Client: What surface of the target does this binder cover?

Consultant: It covers an exposed beta strand and the neighbouring helices on a TPM domain-containing protein from Planctomycetota. Hydrophobic side chains cluster around the strand, while the helices carry many charged and polar ones.

Client: The target sequence is: MLVASQLFTDSDRQRINQAVQAAEQCTSAEIVPVVATASGRYDRAEDIAGLWLGIAGMVTVSQLWPANTAGSWGADSLIWHTTALAGVTLVGFLTGAAVVSRVSGLRRLFTPSRQMTEEVQSAAATAFFDNRVHHTTHGGGLLVYISLYERMVVLLPDQSVRASLGQPVIEQLCQSLTEQLRASGPSSALLHVIPQLGGRLSAALPQSDARPNRNERPDALVTID

The starting design, a 63-residue minibinder, is: EEIYRTDERDDRGRRLLLYIRDGDDEIYLYYDEDGDPNLADVYYRDRDGRMRKRIYQLARWDR

This is the structural model for those sequences.
Amino acid sequence: MLVASQLFTDSDRQRINQAVQAAEQCTSAEIVPVVATASGRYDRAEDIAGLWLGIAGMVTVSQLWPANTAGSWGADSLIWHTTALAGVTLVGFLTGAAVVSRVSGLRRLFTPSRQMTEEVQSAAATAFFDNRVHHTTHGGGLLVYISLYERMVVLLPDQSVRASLGQPVIEQLCQSLTEQLRASGPSSALLHVIPQLGGRLSAALPQSDARPNRNERPDALVTID
Amino acid sequence: EEIYRTDERDDRGRRLLLYIRDGDDEIYLYYDEDGDPNLADVYYRDRDGRMRKRIYQLARWDR
Repeated sequence: MLVASQLFTDSDRQRINQAVQAAEQCTSAEIVPVVATASGRYDRAEDIAGLWLGIAGMVTVSQLWPANTAGSWGADSLIWHTTALAGVTLVGFLTGAAVVSRVSGLRRLFTPSRQMTEEVQSAAATAFFDNRVHHTTHGGGLLVYISLYERMVVLLPDQSVRASLGQPVIEQLCQSLTEQLRASGPSSALLHVIPQLGGRLSAALPQSDARPNRNERPDALVTID
Repeated sequence: EEIYRTDERDDRGRRLLLYIRDGDDEIYLYYDEDGDPNLADVYYRDRDGRMRKRIYQLARWDR
């Protein structure tokens, strides 16, 4: 699985920067796009997969390598059979854990949806707080958070932005974002939705002073690996 | 951390699937009629001890 910082070329980042700057010039609100590789570390899935593969290995050896098909039931035969079962079980566990740790699709299969939702919500809150602290002089902000592993998005508006746009508009924008993510991926989705956000915010929260007060950051897009 | 599950619906017909308490924070997860996560209402205390509310609009996409 590619990390978030590797999904965006310099050209993608520049186009997103321009879209954010254009949207922010027409509104007092700030738009903060954040893309995370994952919002949590789902280690329990690795252990579960290892356990199942270890069990499968033990069963397979038991079925294909009977304990004593040659008629030797001495202590040496039982010791070797038991050692082989333990070895296969340990190898299966370690292999399963290693494969799941590197294959995001399999880890996602063994992770409860509720845990993913909680991790995404918590990570989005952290990102909102960190970025909002840096922009407290501008009033409202809107976080656009995309978590690639969980395949979830979060739109998190400040209270003033939510009051001005209304929850139905925020839901509509979120649906547009998920549709673009399904069709085209994160870069295209951001480039599609940020101008829509700008249009909605300029109507609801117009900038009363035409002089832009923008952060001169090189990247408006925040990536979290 | 305490987790309570319920099938009750809010005023808009949305399903309250989970209520989660994590320390002082209370999280109400709402799912839409298709079973996808839709909203999270998060109640937390700020620096002054006042209870604040943050509403997260959530969506999942599958590919």

How do they fit together?

Consultant: The binder's fifth strand pairs with the target's strand, through backbone hydrogen bonds from binder Q57, A59 and W61 to target L155, V153 and R151. All structures and outcomes here come from computation rather than experiment.

Client: With the start as the running best, what does Q57Y do?

Consultant: Computed binding goes down. Binder Q57 hydrogen-bonds to target Q167 and rests against I170, E171 and C174. Tyrosine swaps its amide for a bulky ring, but the mutant cannot be placed reliably, so the cause is uncertain.

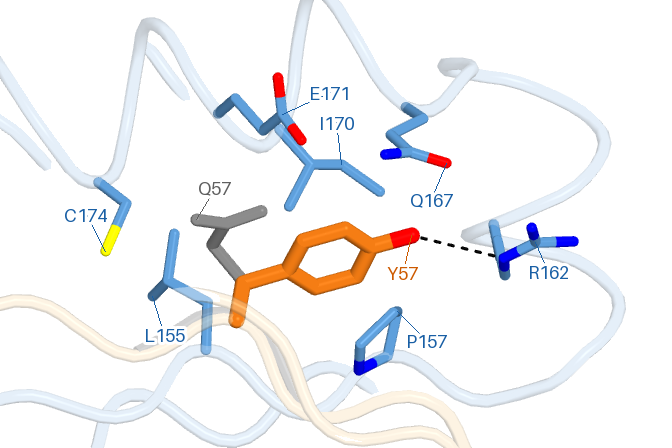
Q57Y, with the old side chain gray, the new one orange, and target residues including Q167, I170 and E171 blue. The close-ups each come from a single predicted structure, whose polar contacts are dashed; the text counts only contacts that most of the models share.

Client: What about I55V, on the same strand?

Consultant: Computed binding holds steady. Valine, one carbon smaller, still lies against target R162, although binder V42 loses touch with target Q121. The replacement is not kept.

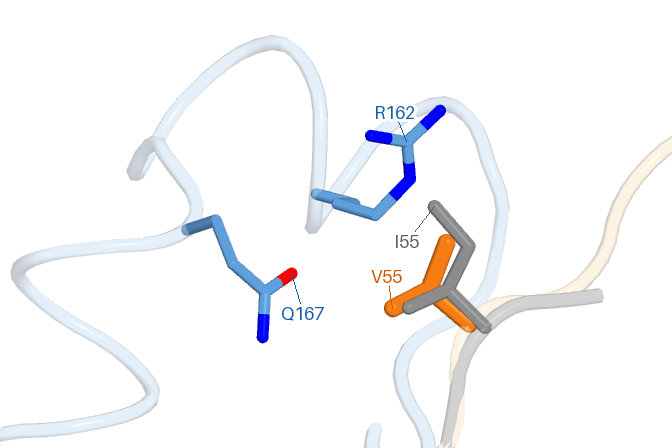
I55V beside target R162 and Q167.

Client: And V42T, L58F and A59T together?

Consultant: The modelled interface deteriorates. Originally, binder V42 meets target Q121, L58 covers target M152 and V154, and A59 pairs with target V153. With no dependable structure for the mutant, no single replacement can take the blame.

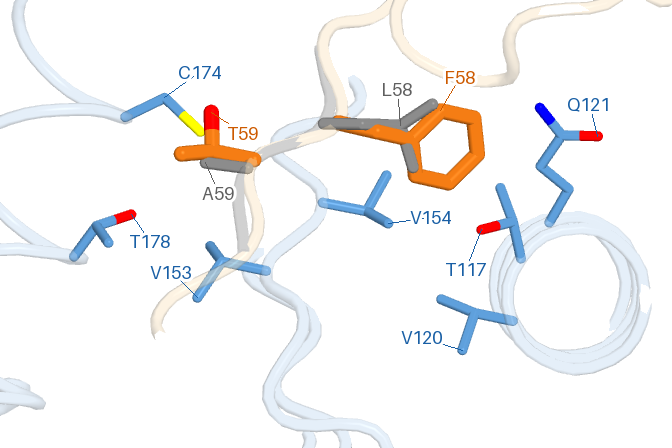
L58F and A59T near target T117, V153 and V154.

Client: How does the mutant with L18K, A40I and I55Y fare?

Consultant: That set is predicted to diminish binding. Lysine puts a positive charge where binder L18 touched target R114, which could be repulsive. The other replacements add bulk near target Q121 and R162, but the new contacts are unresolved.

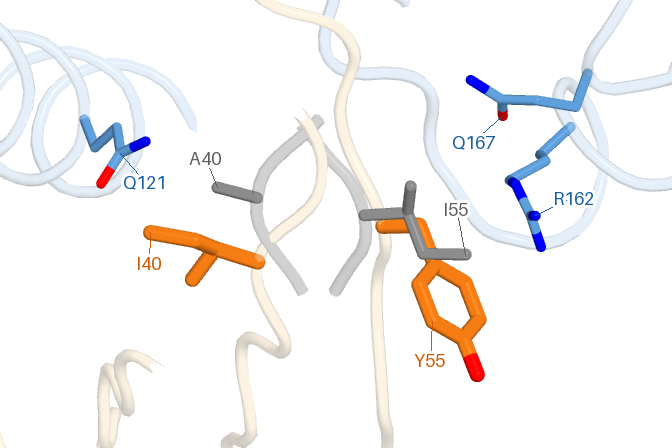
I55Y and A40I with target Q121, R162 and Q167.

Client: What happens with I55F, L58Q and D62S?

Consultant: Computed binding goes down. Phenylalanine enlarges the side chain beside target R162, glutamine makes the contact with target M152 and V154 polar, and serine removes the charge that paired with target R108. Any could matter, and the mutant's position is uncertain.

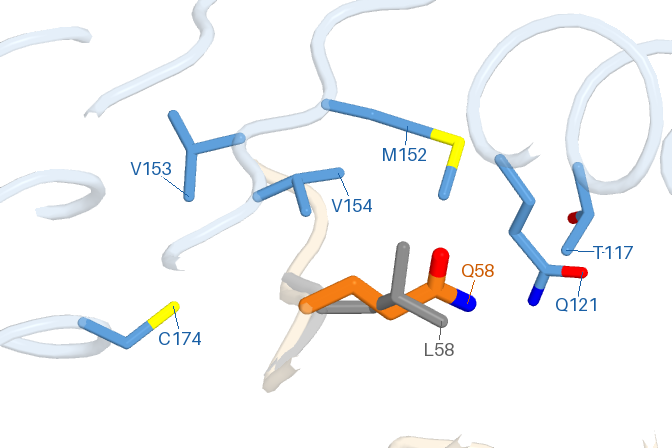
L58Q near target M152 and V154.

Client: And I20V, R54L and R63V?

Consultant: Predicted binding is about the same, so these are not kept. The binder shifts, taking position 20 from target E118 to F129. Binder L54 retains target F128 and L156 and adds D158 and Q159, while V63 has no lasting partner. Binder R5 and R15 gain salt bridges to target E119 and E118, but binder E1 lands near the like charge of target D130, perhaps offsetting them.

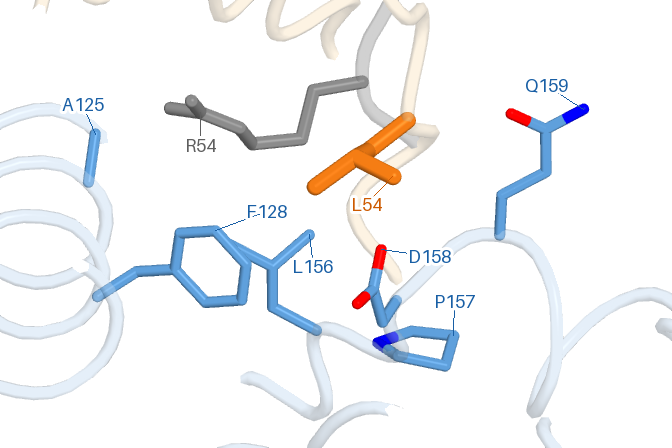
R54L among target F128, L156, D158 and Q159.

Client: What comes of R5E, R14Y and L58V?

Consultant: The modelled interface deteriorates. Binder R5 was near the like charge of target R114, so reversing it looks helpful, and binder R14 only grazed target E171. Valine might cover target M152 and V154 less well than leucine, but without a trustworthy structure that is a guess.

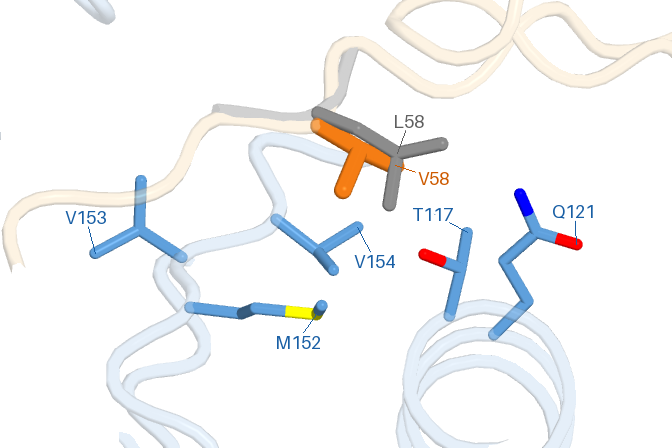
L58V with target T117, M152 and V154.

Client: Does I3W, in the first strand, change anything?

Consultant: Computed binding stays level. Tryptophan leans on target R114, which isoleucine hardly reached, and binder R12 gains a salt bridge to target E171. These contacts do not explain the lack of benefit, and the replacement is dropped.

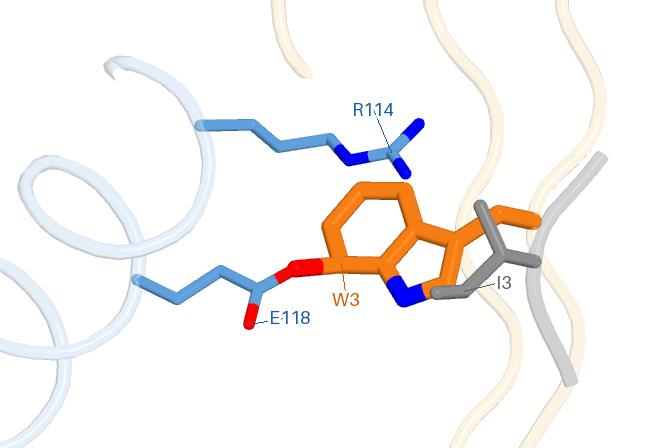
I3W beside target R114 and E118.

Client: How about I27S, P37L and A40Y?

Consultant: Together they are predicted to diminish binding. Binder P37 sits in a loop against target T117 and M152, while I27 and A40 only brush target Q121. Losing the rigid proline or adding a large ring might disturb the fit, though no reliable arrangement emerges.

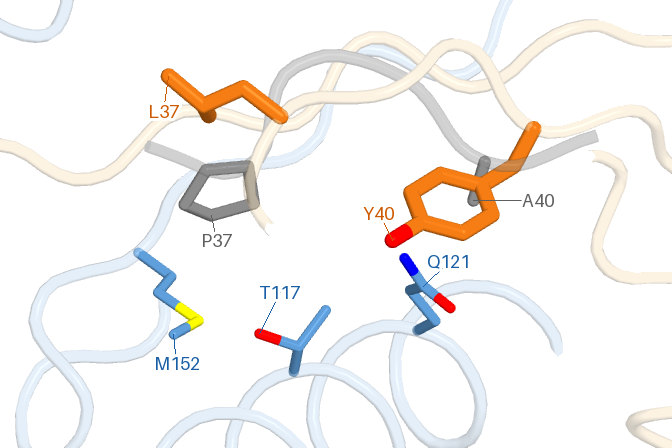
A40Y and P37L near target T117, Q121 and M152.

Client: What does E1R do to the starting design?

Consultant: Computed binding goes up, making this mutant the running best. Binder E1 sat near another negative charge, target E118, whereas arginine forms a salt bridge with target D130. The binder shifts, R5 leaves target R114 to pair with E119, and binder R15 pairs with target E118, despite nearing R114. Better charge matching along this acidic stretch probably outweighs the packing lost at binder P37 and V42.

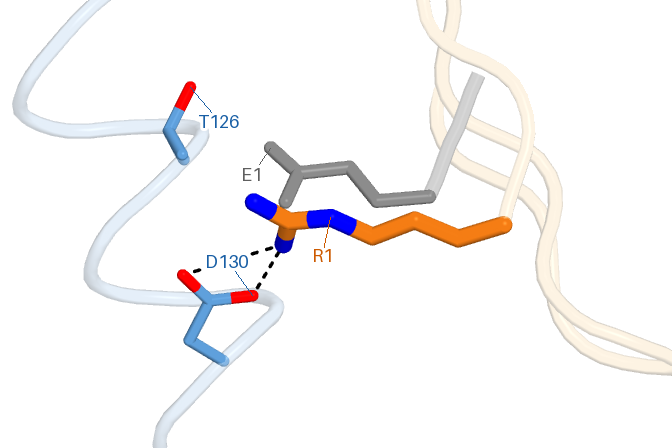
E1R near target T126 and D130, with the old binder laid onto the new pose.

Client: From there, what about E26D, L29T and L39S?

Consultant: The modelled interface deteriorates sharply. Binder L29, in the third strand, lies against target Q121 and S122, while E26 and L39 make only glancing contacts. That makes the smaller, more polar threonine a suspect, but it is not tested alone and the mutant's placement is unclear.

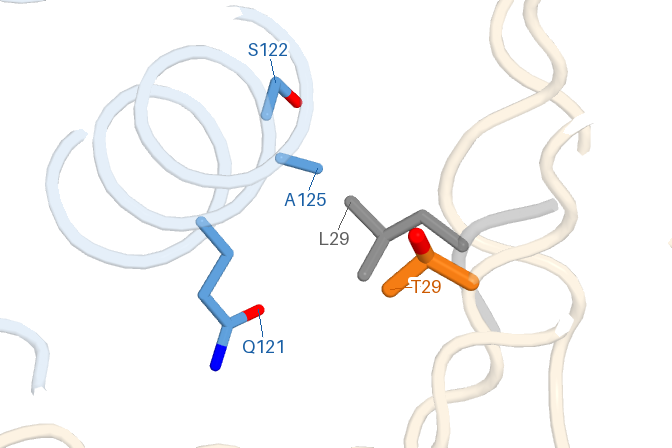
L29T with target Q121, S122 and A125.

Client: And L39H alone?

Consultant: Predicted binding is essentially unchanged. Leucine only skimmed target Q121 and Q167, whereas histidine hydrogen-bonds to Q167. The new bond may merely replace one with water, and the running best stands.

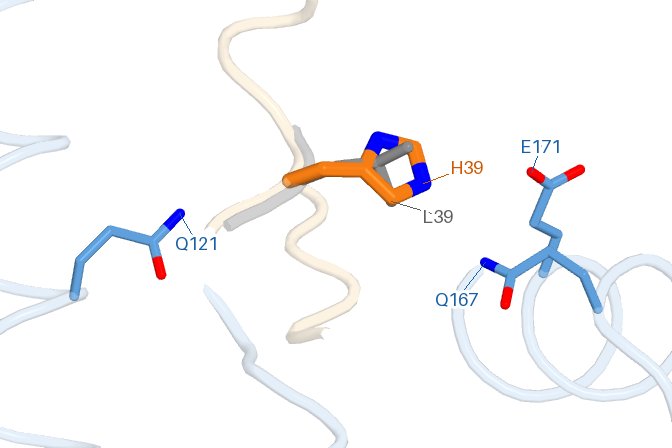
L39H near target Q121 and Q167.

Client: What does R54T do, in the fifth strand?

Consultant: It is predicted to boost binding, and it joins E1R in the running best. Arginine stretched across target F128, L156 and D158, whereas threonine touches target P157 and hydrogen-bonds to its backbone. Binder L17, L18 and D25 gain contacts with target Q121, A125 and H134, while binder Y56 loses its hydrogen bonds to target A124 and A125. A short polar side chain seems to suit this spot, since the mutant containing leucine here brought no gain.

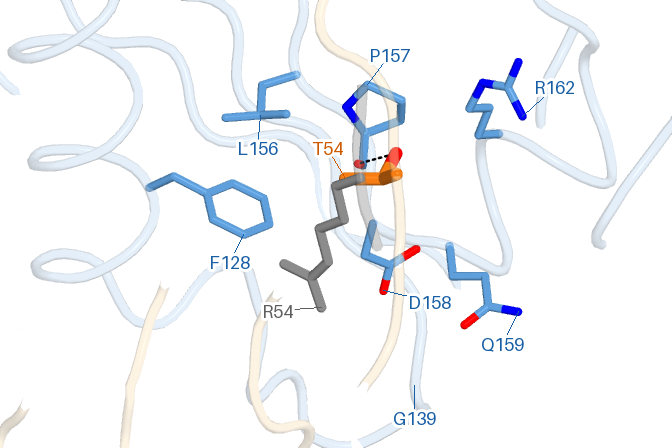
R54T among target F128, L156, P157 and D158.

Client: How does Q57Y behave on this background?

Consultant: This time computed binding barely moves. Tyrosine preserves the backbone pairing with target L155 and the contacts with E171 and C174, and hydrogen-bonds to target Q175 instead of Q167. Its cost apparently depends on the rest of the binder. Glutamine stays.

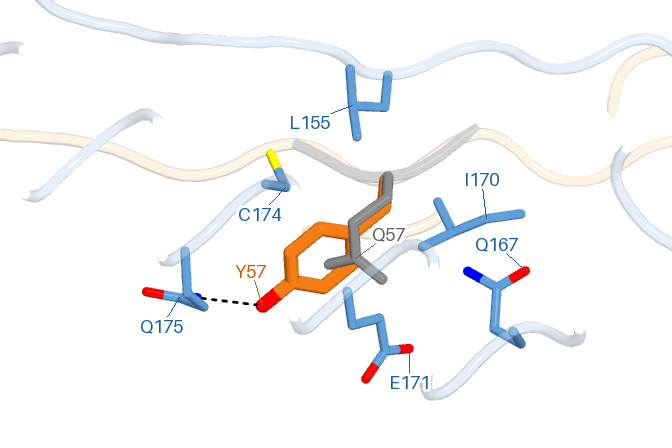
Q57Y with target L155, E171, C174 and Q175.

Client: And R1N?

Consultant: Predicted binding is much the same, although the salt bridge to target D130 disappears and asparagine finds no steady partner. The earlier gain may therefore owe more to removing glutamate than to adding arginine. The running best retains R1.

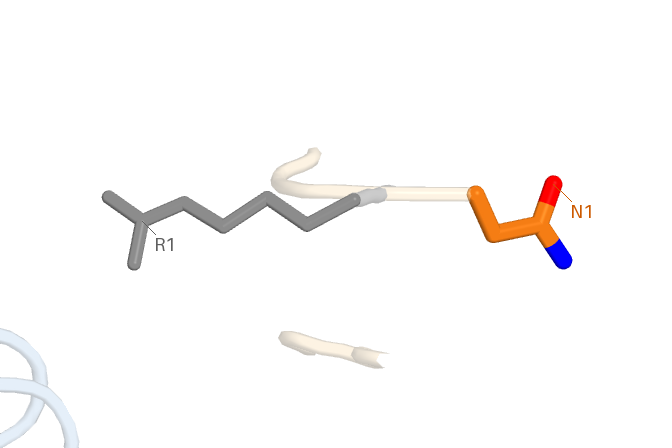
R1N, with the old binder laid onto the new pose.

Client: What about Y31S, in the third strand?

Consultant: Computed binding stays level, so tyrosine remains. Serine scarcely reaches target Q121, where the ring rested. Meanwhile binder E33 leaves the like charge of target E118 and settles against R114, which may compensate.

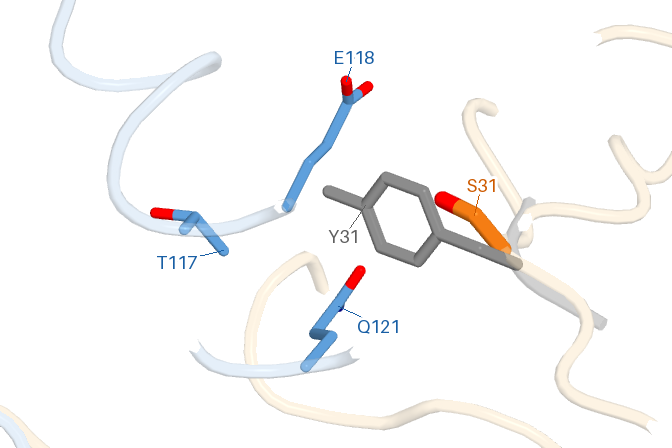
Y31S near target T117, E118 and Q121.

Client: And Y44D, in the fourth?

Consultant: Computed binding goes down steeply. Binder Y44 nestles against target F128, H134 and D158 and hydrogen-bonds to the backbone of Q159. Aspartate holds none of these contacts, the binder shifts, and its R15 loses the salt bridge to target E118. A short acid probably cannot fill the ring's space and may be repelled by target D158.

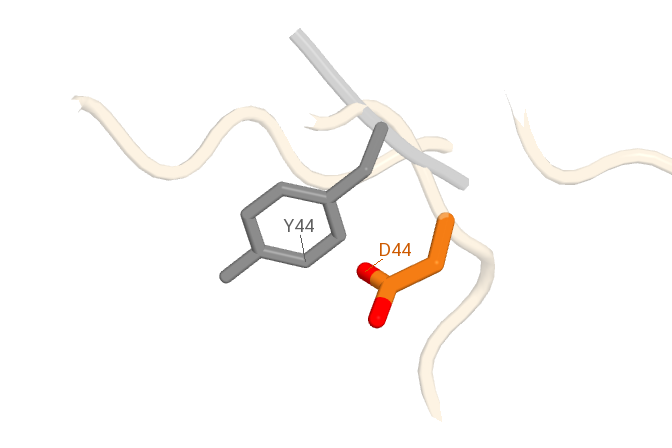
Y44D, with the old binder laid onto the new pose.

Client: What do R52M, Y56L and L58F do together?

Consultant: The modelled interface improves, and all three are carried forward. Binder M52 touches target Q159 as arginine did, and L56 keeps tyrosine's contacts with target Q121, V154 and L156. Binder F58 still meets target V120 and M152 but trades V154 for T117. A more hydrophobic fifth strand plausibly suits this surface, though no replacement can be credited individually. L58F also appeared in a losing mutant, so its company or background seems to matter.

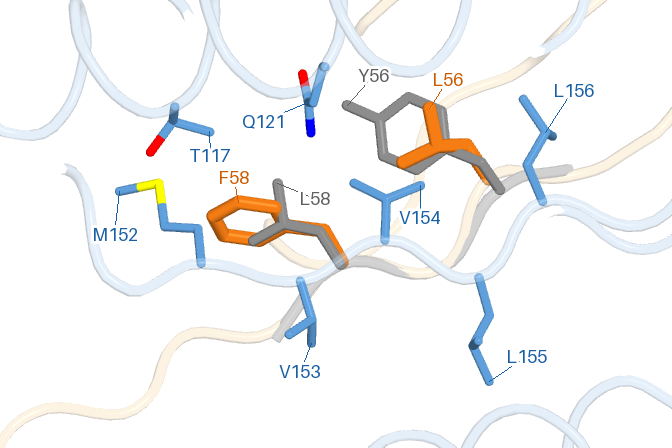
L58F and Y56L against target T117, Q121, M152, V154 and L156.

Client: Which design is best overall?

Consultant: The one carrying E1R, R52M, R54T, Y56L and L58F. Its predicted binding is far better than the start's, and its interface is modelled with confidence.

Its sequence is: REIYRTDERDDRGRRLLLYIRDGDDEIYLYYDEDGDPNLADVYYRDRDGRMMKTILQFARWDR

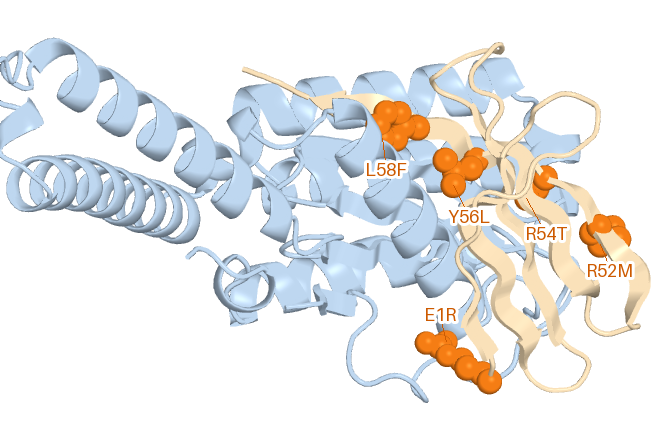
The whole final complex, with the target pale blue, the binder pale orange and side chains that differ from the start as orange spheres.

Client: So what does this target want from a binder?

Consultant: The predictions favor a strand that pairs with target R151, V153 and L155. Along it, hydrophobic side chains at binder positions 56 and 58 cover target M152, V154 and L156, and a small hydrogen-bonding residue at 54 reaches target P157. Binder W61 lodges among target I146, L148 and L181, though no mutant tests its contribution.

Beside that strand, they favor tyrosine at binder 44, against target F128 and H134, and probably leucine at binder 29. Arginines at binder 5 and 15 complement target E119 and E118, while binder position 1 can be positive or neutral. Binder positions 31, 39 and 55 tolerate the single replacements tried.

The predictions argue against an acid at binder 1 or 44. More tentatively, since these come only in combinations, they also discourage smaller or polar side chains at binder 29 and 58.